# Designing a nanobody against a Mycena protein

The target is a reverse transcriptase zinc-binding domain-containing protein from Mycena, possibly one domain of it.

Target sequence: MPSSKFRKLTSSLPRKHSSLLFQLRSQHAPLAKHLFRLKKAPSPICQCCGLHEETVAHFLHFCPAHTHARRILRATNRLAAHTKHLLTDASILPDFFIFIQRSGRFHAVYGDFRELERPEEK

Starting nanobody, numbered sequentially rather than by an antibody scheme: QVQLVESGGGLVQAGGSLRLSCAASGSTFSISFVGWYRQAPGKERELVAAINVGGGKTYYADSVKGRFTISRDNAKNTVYLQMNSLKPEDTAVYYCAAEDGEEDDVYWGQGTQVTVSS

Here is the predicted structure of the unmutated complex.
């Protein structure tokens, strides 16, 4: 799974950012469906919205509880029909992790995600 | 390999109605969640309505509540969006999207144009 593109994408990221990114890409992020399969959560259903199993796609694209946090990603929606584009485009990673931070979803596992420098500022 | 085909778009006068259809087909049906999205020119794609396939639970964006109704026909493996009291601001390309219950990516239809003239 970790390609040379992924290594290049993540080479300047802090460890927790690259770890979560890898987990999201591999469907191993600590979301309810995955944790339920591991017997570490009582239900696969998203507890934020109650509508559906909490998969990576549900968290990234569908969950209405994260609609406000997801607004930071609007500039990426021109190509963001697919999960892989959200998780592979270096230009969106600073905004992606602002979304992650604002969602609060991974705070219990990872704590806070600090803002990344934007590529054009370097 | 799920395939989604939208239909039912077109031109309609303000106050009118349209019913969009999203038919799902493919070799594996673990579809668990279907949403209707729309994207107007120059704007981001937004979720307007969604339905949980197993439980019938629905979601509507505030901008369409009371005017749009999502429903499904399991026998035809089809999800519908009934759009009533249409307004010019509802003009957009409407996409259906489905989530595979196997934690695969989202599948998108090709989109159907809805144009509401005043």
């Amino acid at each position: 799974m970790p390609s040379s593109k992924f290594r290049k994408l993540t080479s300047s990221l802090p460890r927790k950012h690259s770890s979560l990114l890898f987990q999201l890409r591999s469907q191993h992020a600590p979301l309810a469906k995955h944790l339920f399969r591991l017997k570490k959560a009582p239900s696969p259903i998203c507890q934020c919205c109650g509508l559906h199993e909490e998969t990576v796609a549900h968290f990234l694209h569908f969950c209405p509880a994260h609609t406000h946090a997801r607004r930071i990603l609007r500039a990426t929606n021109r190509l963001a029909a697919h999960t892989k584009h959200l998780l592979t485009d270096a230009s969106i990673l600073p905004d992606f992790f602002i979304f992650i931070q604002r969602s609060g979803r991974f705070h219990a596992v990872y704590g806070d995600f600090r803002e990344l420098e934007r590529p054009e500022e370097k | 390999q799920v395939q989604l085909v939208e239909s039912g778009g077109g031109l309609v006068q303000a106050g009118g109605s349209l019913r969009l259809s999203c038919a799902a087909s493919g070799s594996t049906f673990s579809i668990s969640f279907v949403g209707w999205y729309r994207q107007a020119p120059g704007k981001e794609r937004e979720l307007v309505a969604a339905i949980n396939v197993g439980g019938g639970k629905t979601y509507y964006a505030d901008s369409v509540k009371g005017r749009f109704t999502i429903s499904r026909d399991n026998a035809k493996n089809t999800v519908y969006l009934q759009m009533n009291s249409l307004k010019p601001e509802d003009t957009a390309v409407y996409y259906c999207a489905a989530e595979d219950g196997e934690e695969d990516d989202v599948y998108w239809g090709q989109g159907t144009q809805v144009t509401v003239s005043s």

All structures and outcomes here are computed predictions, and none comes from an experiment.

## 1. N52V and E103Q

In the starting design, our current lead, CDR2 residue N52 rests against target L51 and hydrogen-bonds to its backbone, while E103 in CDR3 grazes target Q27. Is this mutant a stronger or weaker binder?

Weaker, by prediction, with no reliable placement on the target. Valine's side chain cannot hydrogen-bond, which may matter, though E103Q could also contribute.

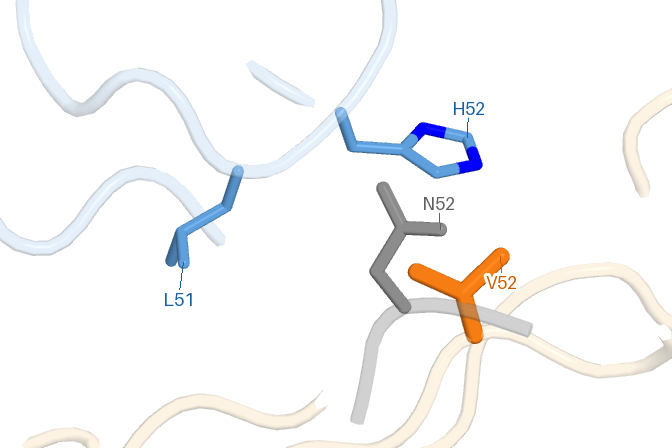
N52V near target L51 and H52, with the old side chain gray, the new one orange and target residues blue. Dashes in these pictures mark polar contacts in a single prediction; some don't hold up in repeat predictions, and the text doesn't count them.

## 2. N52R, G101E and E103D

Alongside N52 and E103, this mutant changes CDR3's G101, whose backbone hydrogen-bonds to target K33. How would binding shift?

It is expected to weaken, and the binding mode becomes uncertain. Arginine may be too long to replace the binder's N52, or the loop may need its flexible glycine.

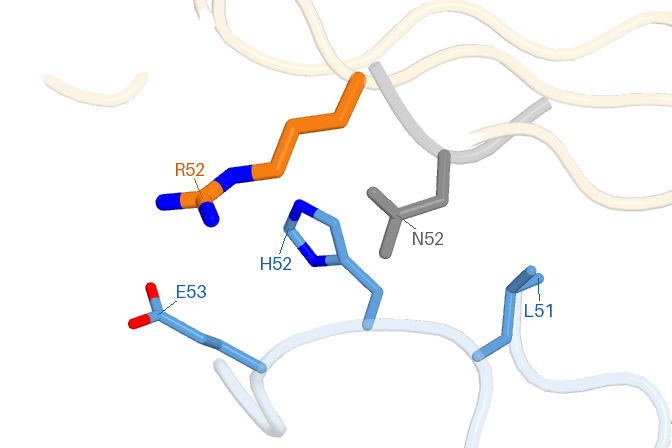
N52R near target L51, H52 and E53.

## 3. V106N

V106 in CDR3 lies against target H61, F62 and H82. Is V106N worth synthesizing for tighter binding?

No, it is predicted to bind worse, and no convincing complex emerges. A polar amide probably suits these rings less well than valine's compact hydrocarbon.

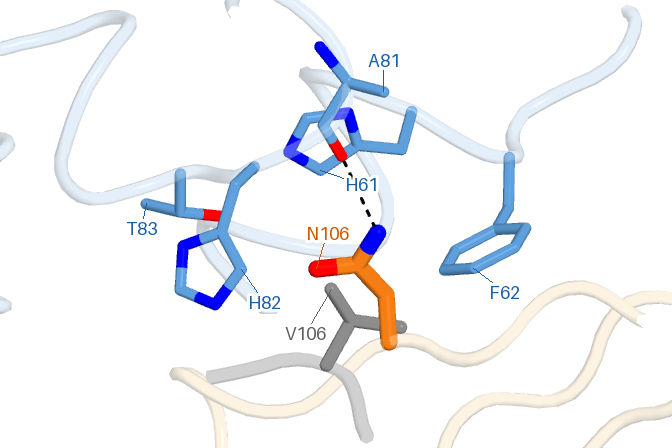
V106N among target H61, F62 and H82.

## 4. D105Q and V106I

The binder's D105 hydrogen-bonds to target T83, including its backbone, and neighboring V106 touches the target's rings. Does this pair make a stronger or weaker binder?

The prediction is weaker, with an unsettled position. Both side chains grow, so crowding is plausible, but their effects cannot be separated.

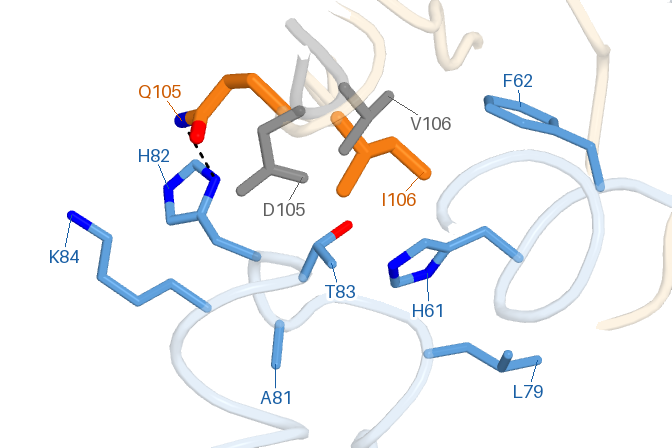
V106I and D105Q near target H61, F62, H82 and T83.

## 5. K57H and E99H

K57 in CDR2 leans on target L51. E99 in CDR3 hydrogen-bonds to target H52 and T55 and contacts T55, A57 and F62. What would these histidines do to binding?

It is predicted to weaken greatly, and the mutant docks unreliably. A rigid ring at binder position 99 may fit poorly here, though K57H is also a suspect.

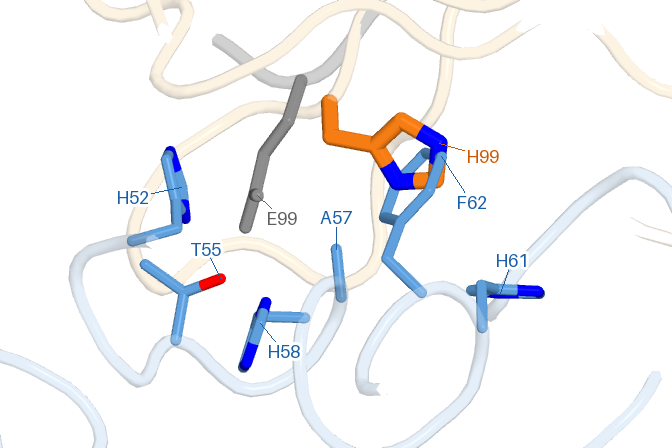
E99H laid onto the earlier design's pose, near target H52, T55, A57 and F62.

## 6. K57R and E99N

These mutations replace the same lysine by target L51 and glutamate by target H52 and T55. Is the mutant worth making?

Probably not, as predicted binding is about unchanged. The binder's R57 touches target G50 and L51, and its N99 keeps only target F62. Meanwhile binder D104 settles against target A57 and hydrogen-bonds to the V56 and A57 backbone, perhaps offsetting the lost glutamate bonds.

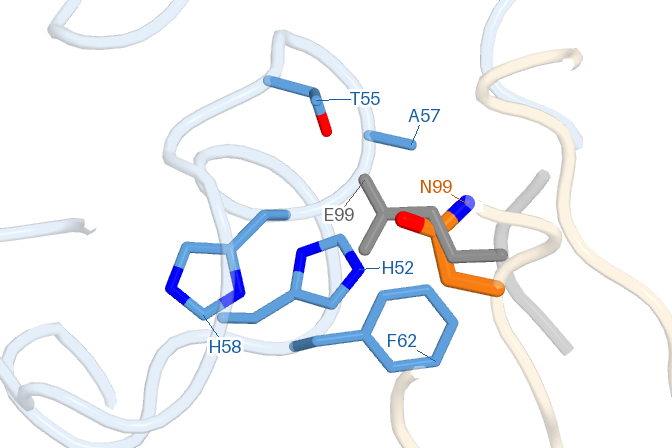
E99N near target H52, T55, A57 and F62.

## 7. Y59V

Y59 in CDR2 rests on target P64. Is the valine mutant stronger or weaker than the current lead?

It is predicted to be weaker, with no dependable docking. Tyrosine can stack against proline, and in this setting valine may not make up for that contact.

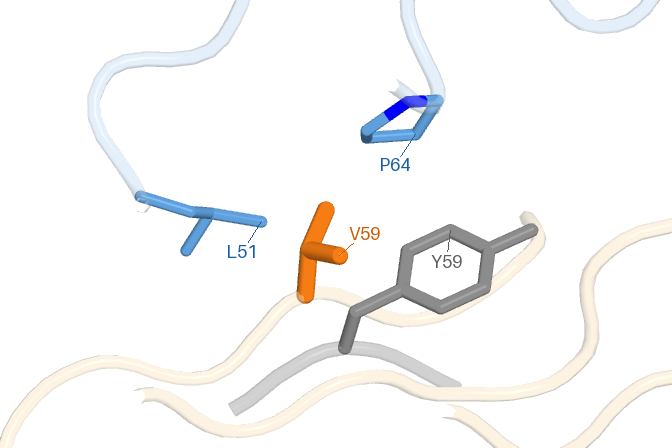
Y59V beside target L51 and P64.

## 8. S32T, T58E and E99R

S32 in CDR1 brushes target H52, T58 in CDR2 brushes target L51, and binder E99 bonds to target H52 and T55. How would binding respond?

It is expected to weaken, and the arrangement is uncertain. Long, positive arginine may be a poor partner for the groups glutamate bonded to, although no mutation is isolated.

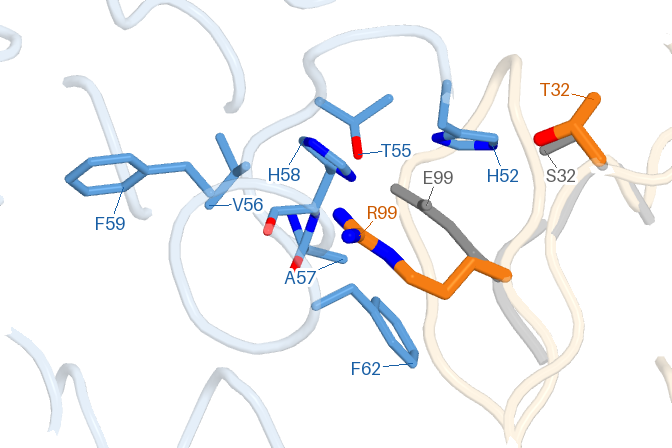
E99R and S32T laid onto the earlier design's pose, near target H52, T55 and F62.

## 9. A97I

A97, at the base of CDR3, touches target F62. Is A97I worth synthesizing?

Yes, it is predicted to bind better and becomes the current lead. The binder's I97 reaches both target H61 and F62, while its framework residue Y37 loses contact with F62. The larger hydrophobic side chain probably fills space that alanine left empty.

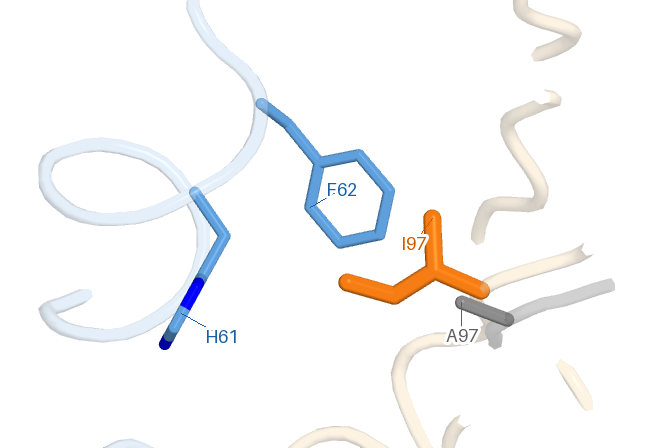
A97I against target H61 and F62.

## 10. Y59A and I97T

In the current lead, Y59 contacts target L51 and P64, and I97 contacts target H61 and F62. Is this mutant stronger or weaker?

Far weaker, the prediction says, with no trustworthy complex. Both side chains shrink and threonine adds polarity, so lost packing is a likely cause.

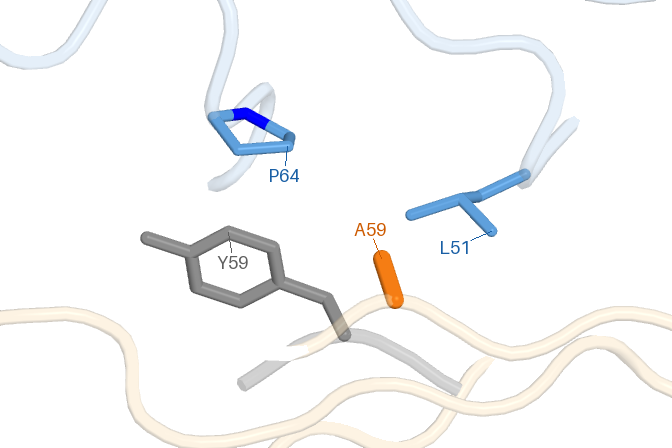
Y59A beside target L51 and P64.

## 11. F33M, V34A and D105S

In CDR1, F33 lies against target L51, H52 and F62, and V34 skims F62. Binder D105 touches and hydrogen-bonds to target T83. How would binding change?

It is not expected to shift, so the current lead stays. The binder's M33 keeps phenylalanine's partners, A34 still skims target F62, and S105 has no lasting contact. Among other rearrangements, binder L47 gains target F62 as binder V106 loses it. Flexible methionine seems able to stand in for the ring.

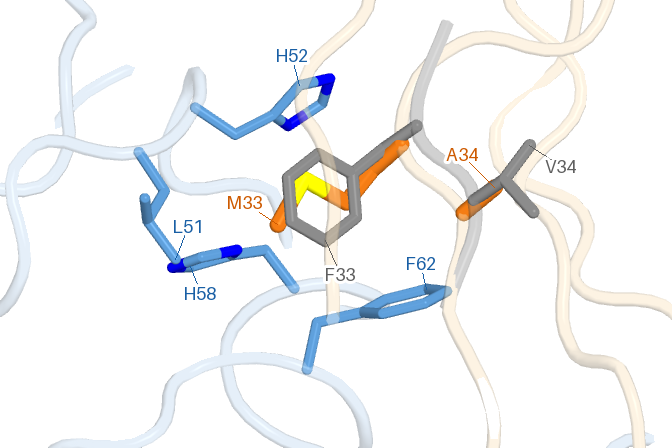
F33M and V34A near target L51, H52 and F62.

## 12. G101L

The current lead's G101 makes no persistent target contact. Is a leucine there worth making?

No, its predicted binding is weaker. Leucine finds no partner either, binder N52 loses its hydrogen bonds to target L51 and H52, and binder I97 loses target H61. Replacing glycine may reshape CDR3 and disturb contacts some distance away.

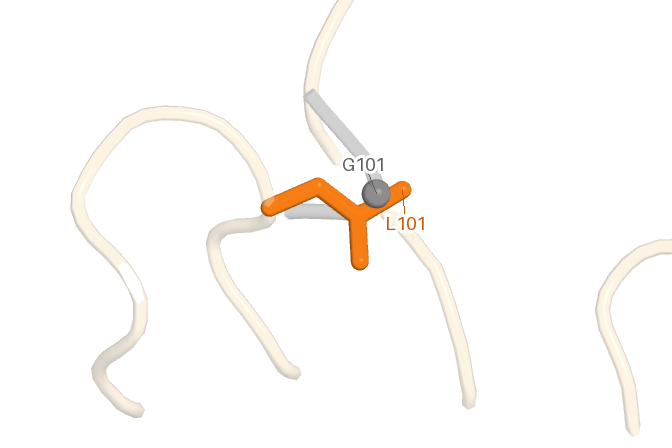
G101L, with no target residue close enough to draw.

## 13. N52R, I97A and G101R

The binder's N52 hydrogen-bonds to target H52 and the L51 backbone, its I97 meets target H61 and F62, and its G101 has no steady partner. Is the mutant stronger or weaker?

It is predicted to be much weaker and has no clear placement. Undoing the helpful isoleucine probably contributes, and either arginine could add to the cost.

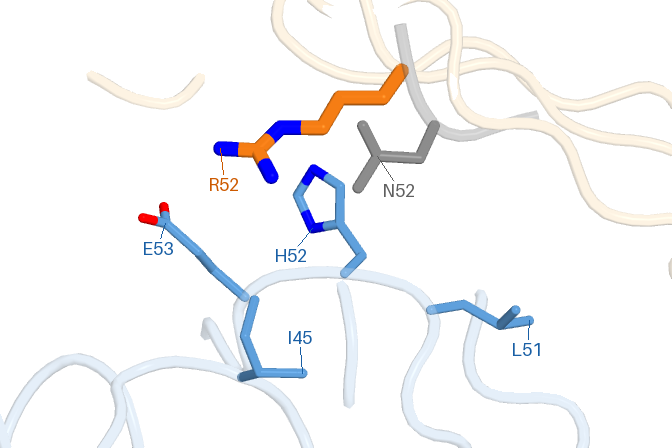
N52R near target L51, H52 and E53.

## 14. F33R, Y59F and E99Y

Binder F33 touches target L51, H52 and F62, and binder Y59 touches target L51 and P64. Binder E99 bonds to target T55 and rests on A57 and F62. Which way would binding move?

It is expected to weaken sharply, leaving the complex poorly defined. Charge at position 33 and bulk at 99 are plausible causes, but neither is tested alone.

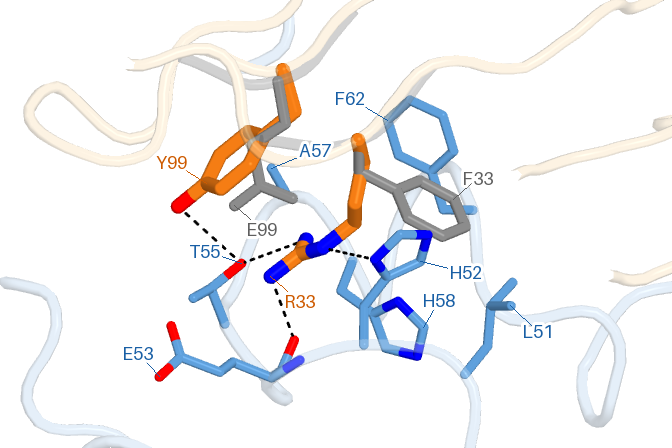
E99Y and F33R near target L51, H52, T55 and F62.

## 15. T58L

The binder's T58 only grazes target L51. Is T58L worth synthesizing?

Probably not, since predicted binding looks unchanged, and it is not kept. Leucine makes the same glancing contact, so the added hydrophobic surface probably has little to bury against.

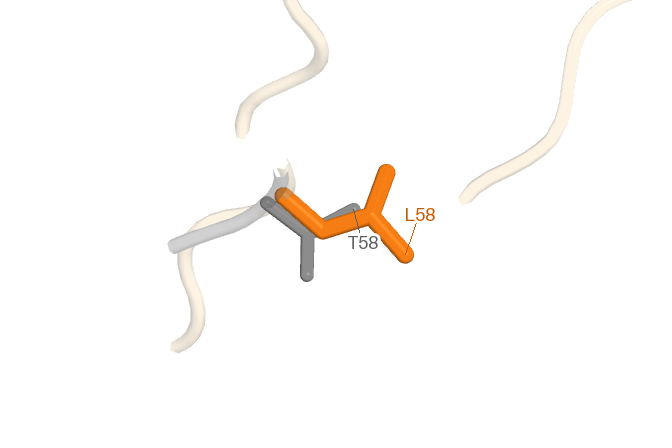
T58L, with no target residue near enough to show.

## 16. K57R, I97A and V106L

Binder K57 hydrogen-bonds to the target's G50 backbone, while binder I97 and V106 both press on target H61 and F62. Is this mutant stronger or weaker?

Far weaker, by prediction, and it docks unconvincingly. Changing both residues that face these rings probably spoils their fit, though the blame cannot be divided.

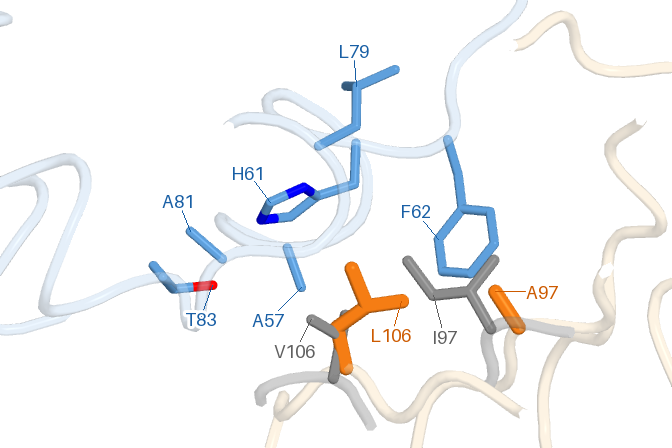
V106L and I97A near target H61 and F62.

## 17. F33M and V53L

Binder F33 sits against target L51, H52 and F62, whereas V53 in CDR2 has no regular contact. How would binding shift?

It is predicted to strengthen, and this mutant becomes the current lead. The binder's M33 keeps the same partners and L53 stays off the interface. Binder E99 gains target H52 and H58, and G101 regains its backbone bond to target K33. Binder N52 loses its bond to target H52, and V106 loses F62. The loops may settle more favorably, but neither mutation can claim the gain alone.

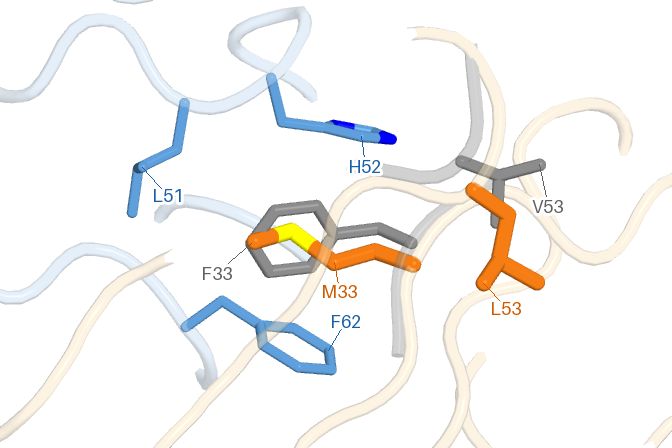
F33M and V53L, with target L51, H52 and F62.

## 18. Y59L

Binder Y59 still lies against target L51 and P64. Is Y59L worth making?

No, it is predicted to bind far worse. Yet leucine keeps both partners, and framework E44 gains contact with target R71. The contacts do not explain the drop.

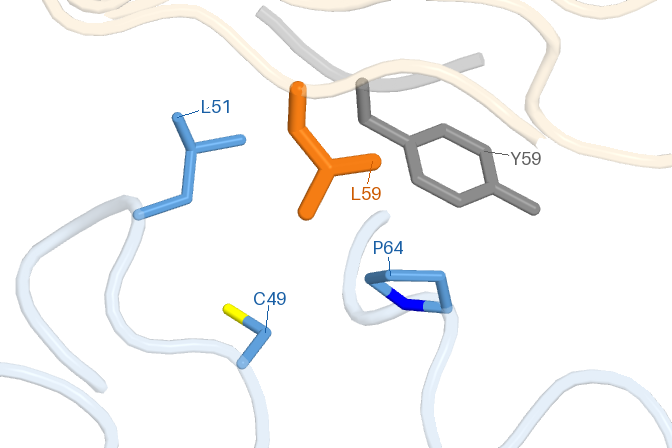
Y59L beside target C49, L51 and P64.

## 19. Y59T, E99N and D105S

Binder Y59 contacts target L51 and P64. Binder E99 bonds to target T55 and touches H52, A57, H58 and F62, while binder D105 touches and bonds to target H82. Is this mutant stronger or weaker?

Stronger, by prediction, so all its mutations are kept. The binder's T59 retains target L51 and P64, N99 keeps only F62, and S105 touches H82 without bonding. Binder D104 trades contact with target V56 for T55 and A57 and a hydrogen bond to Q27, while binder G101 lets go of target K33. Removing nearby negative charges may help D104 settle, though no single mutation can be credited.

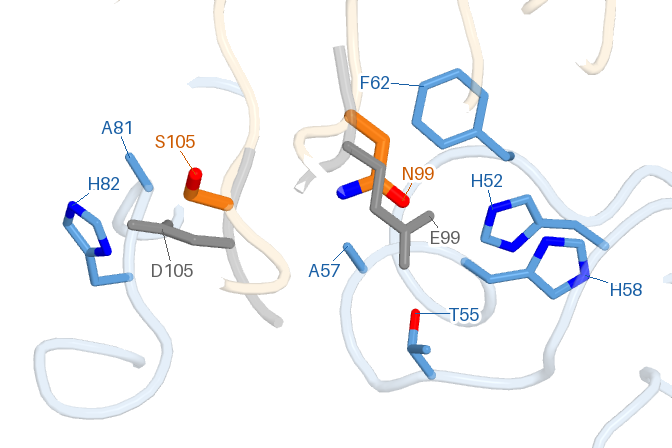
E99N and D105S near target T55, A57, F62 and H82.

## What this target wants from a binder

The best design is mutant 19, which carries F33M, V53L, Y59T, A97I, E99N and D105S. It is predicted to bind far better than the start, with a confidently modelled interface.

Final sequence: QVQLVESGGGLVQAGGSLRLSCAASGSTFSISMVGWYRQAPGKERELVAAINLGGGKTTYADSVKGRFTISRDNAKNTVYLQMNSLKPEDTAVYYCIANDGEEDSVYWGQGTQVTVSS

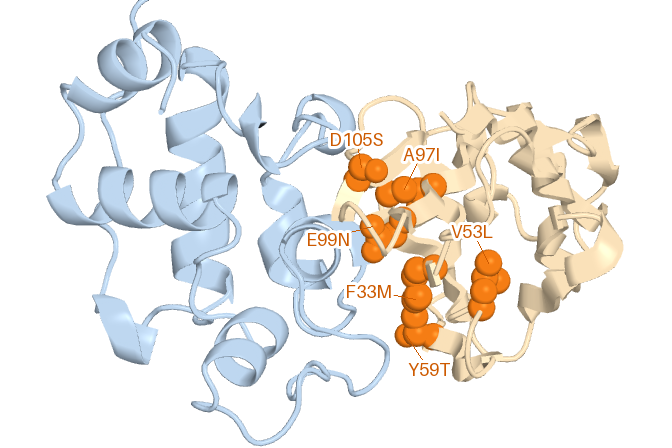
The final complex, with the target pale blue, the binder pale orange and side chains that differ from the start as orange spheres.

The predictions favor hydrophobic side chains around target H61 and F62: isoleucine at binder position 97, the only gain traced to a single mutation, with valine at 106 and methionine at 33, which also covers target L51 and H52. Framework Y37 and L47 help enclose these rings.

Around that core, they favor hydrogen-bonding groups. Binder Y37, N52 and K57 bond to the target backbone at H61, L51 and G50, respectively, and binder S32 bonds to target H52. Binder D104 engages target Q27, T55 and the V56 and A57 backbone, alongside small, neutral polar residues at binder positions 99 and 105.

Position 59, facing target L51 and P64, follows no simple size rule: threonine works in the final combination, yet valine and leucine each do worse than tyrosine. The predictions also argue against leucine at 101 and asparagine at 106. Replacing N52, or placing histidine, arginine or tyrosine at 99, looks unfavorable too, though that evidence comes only from combined mutations.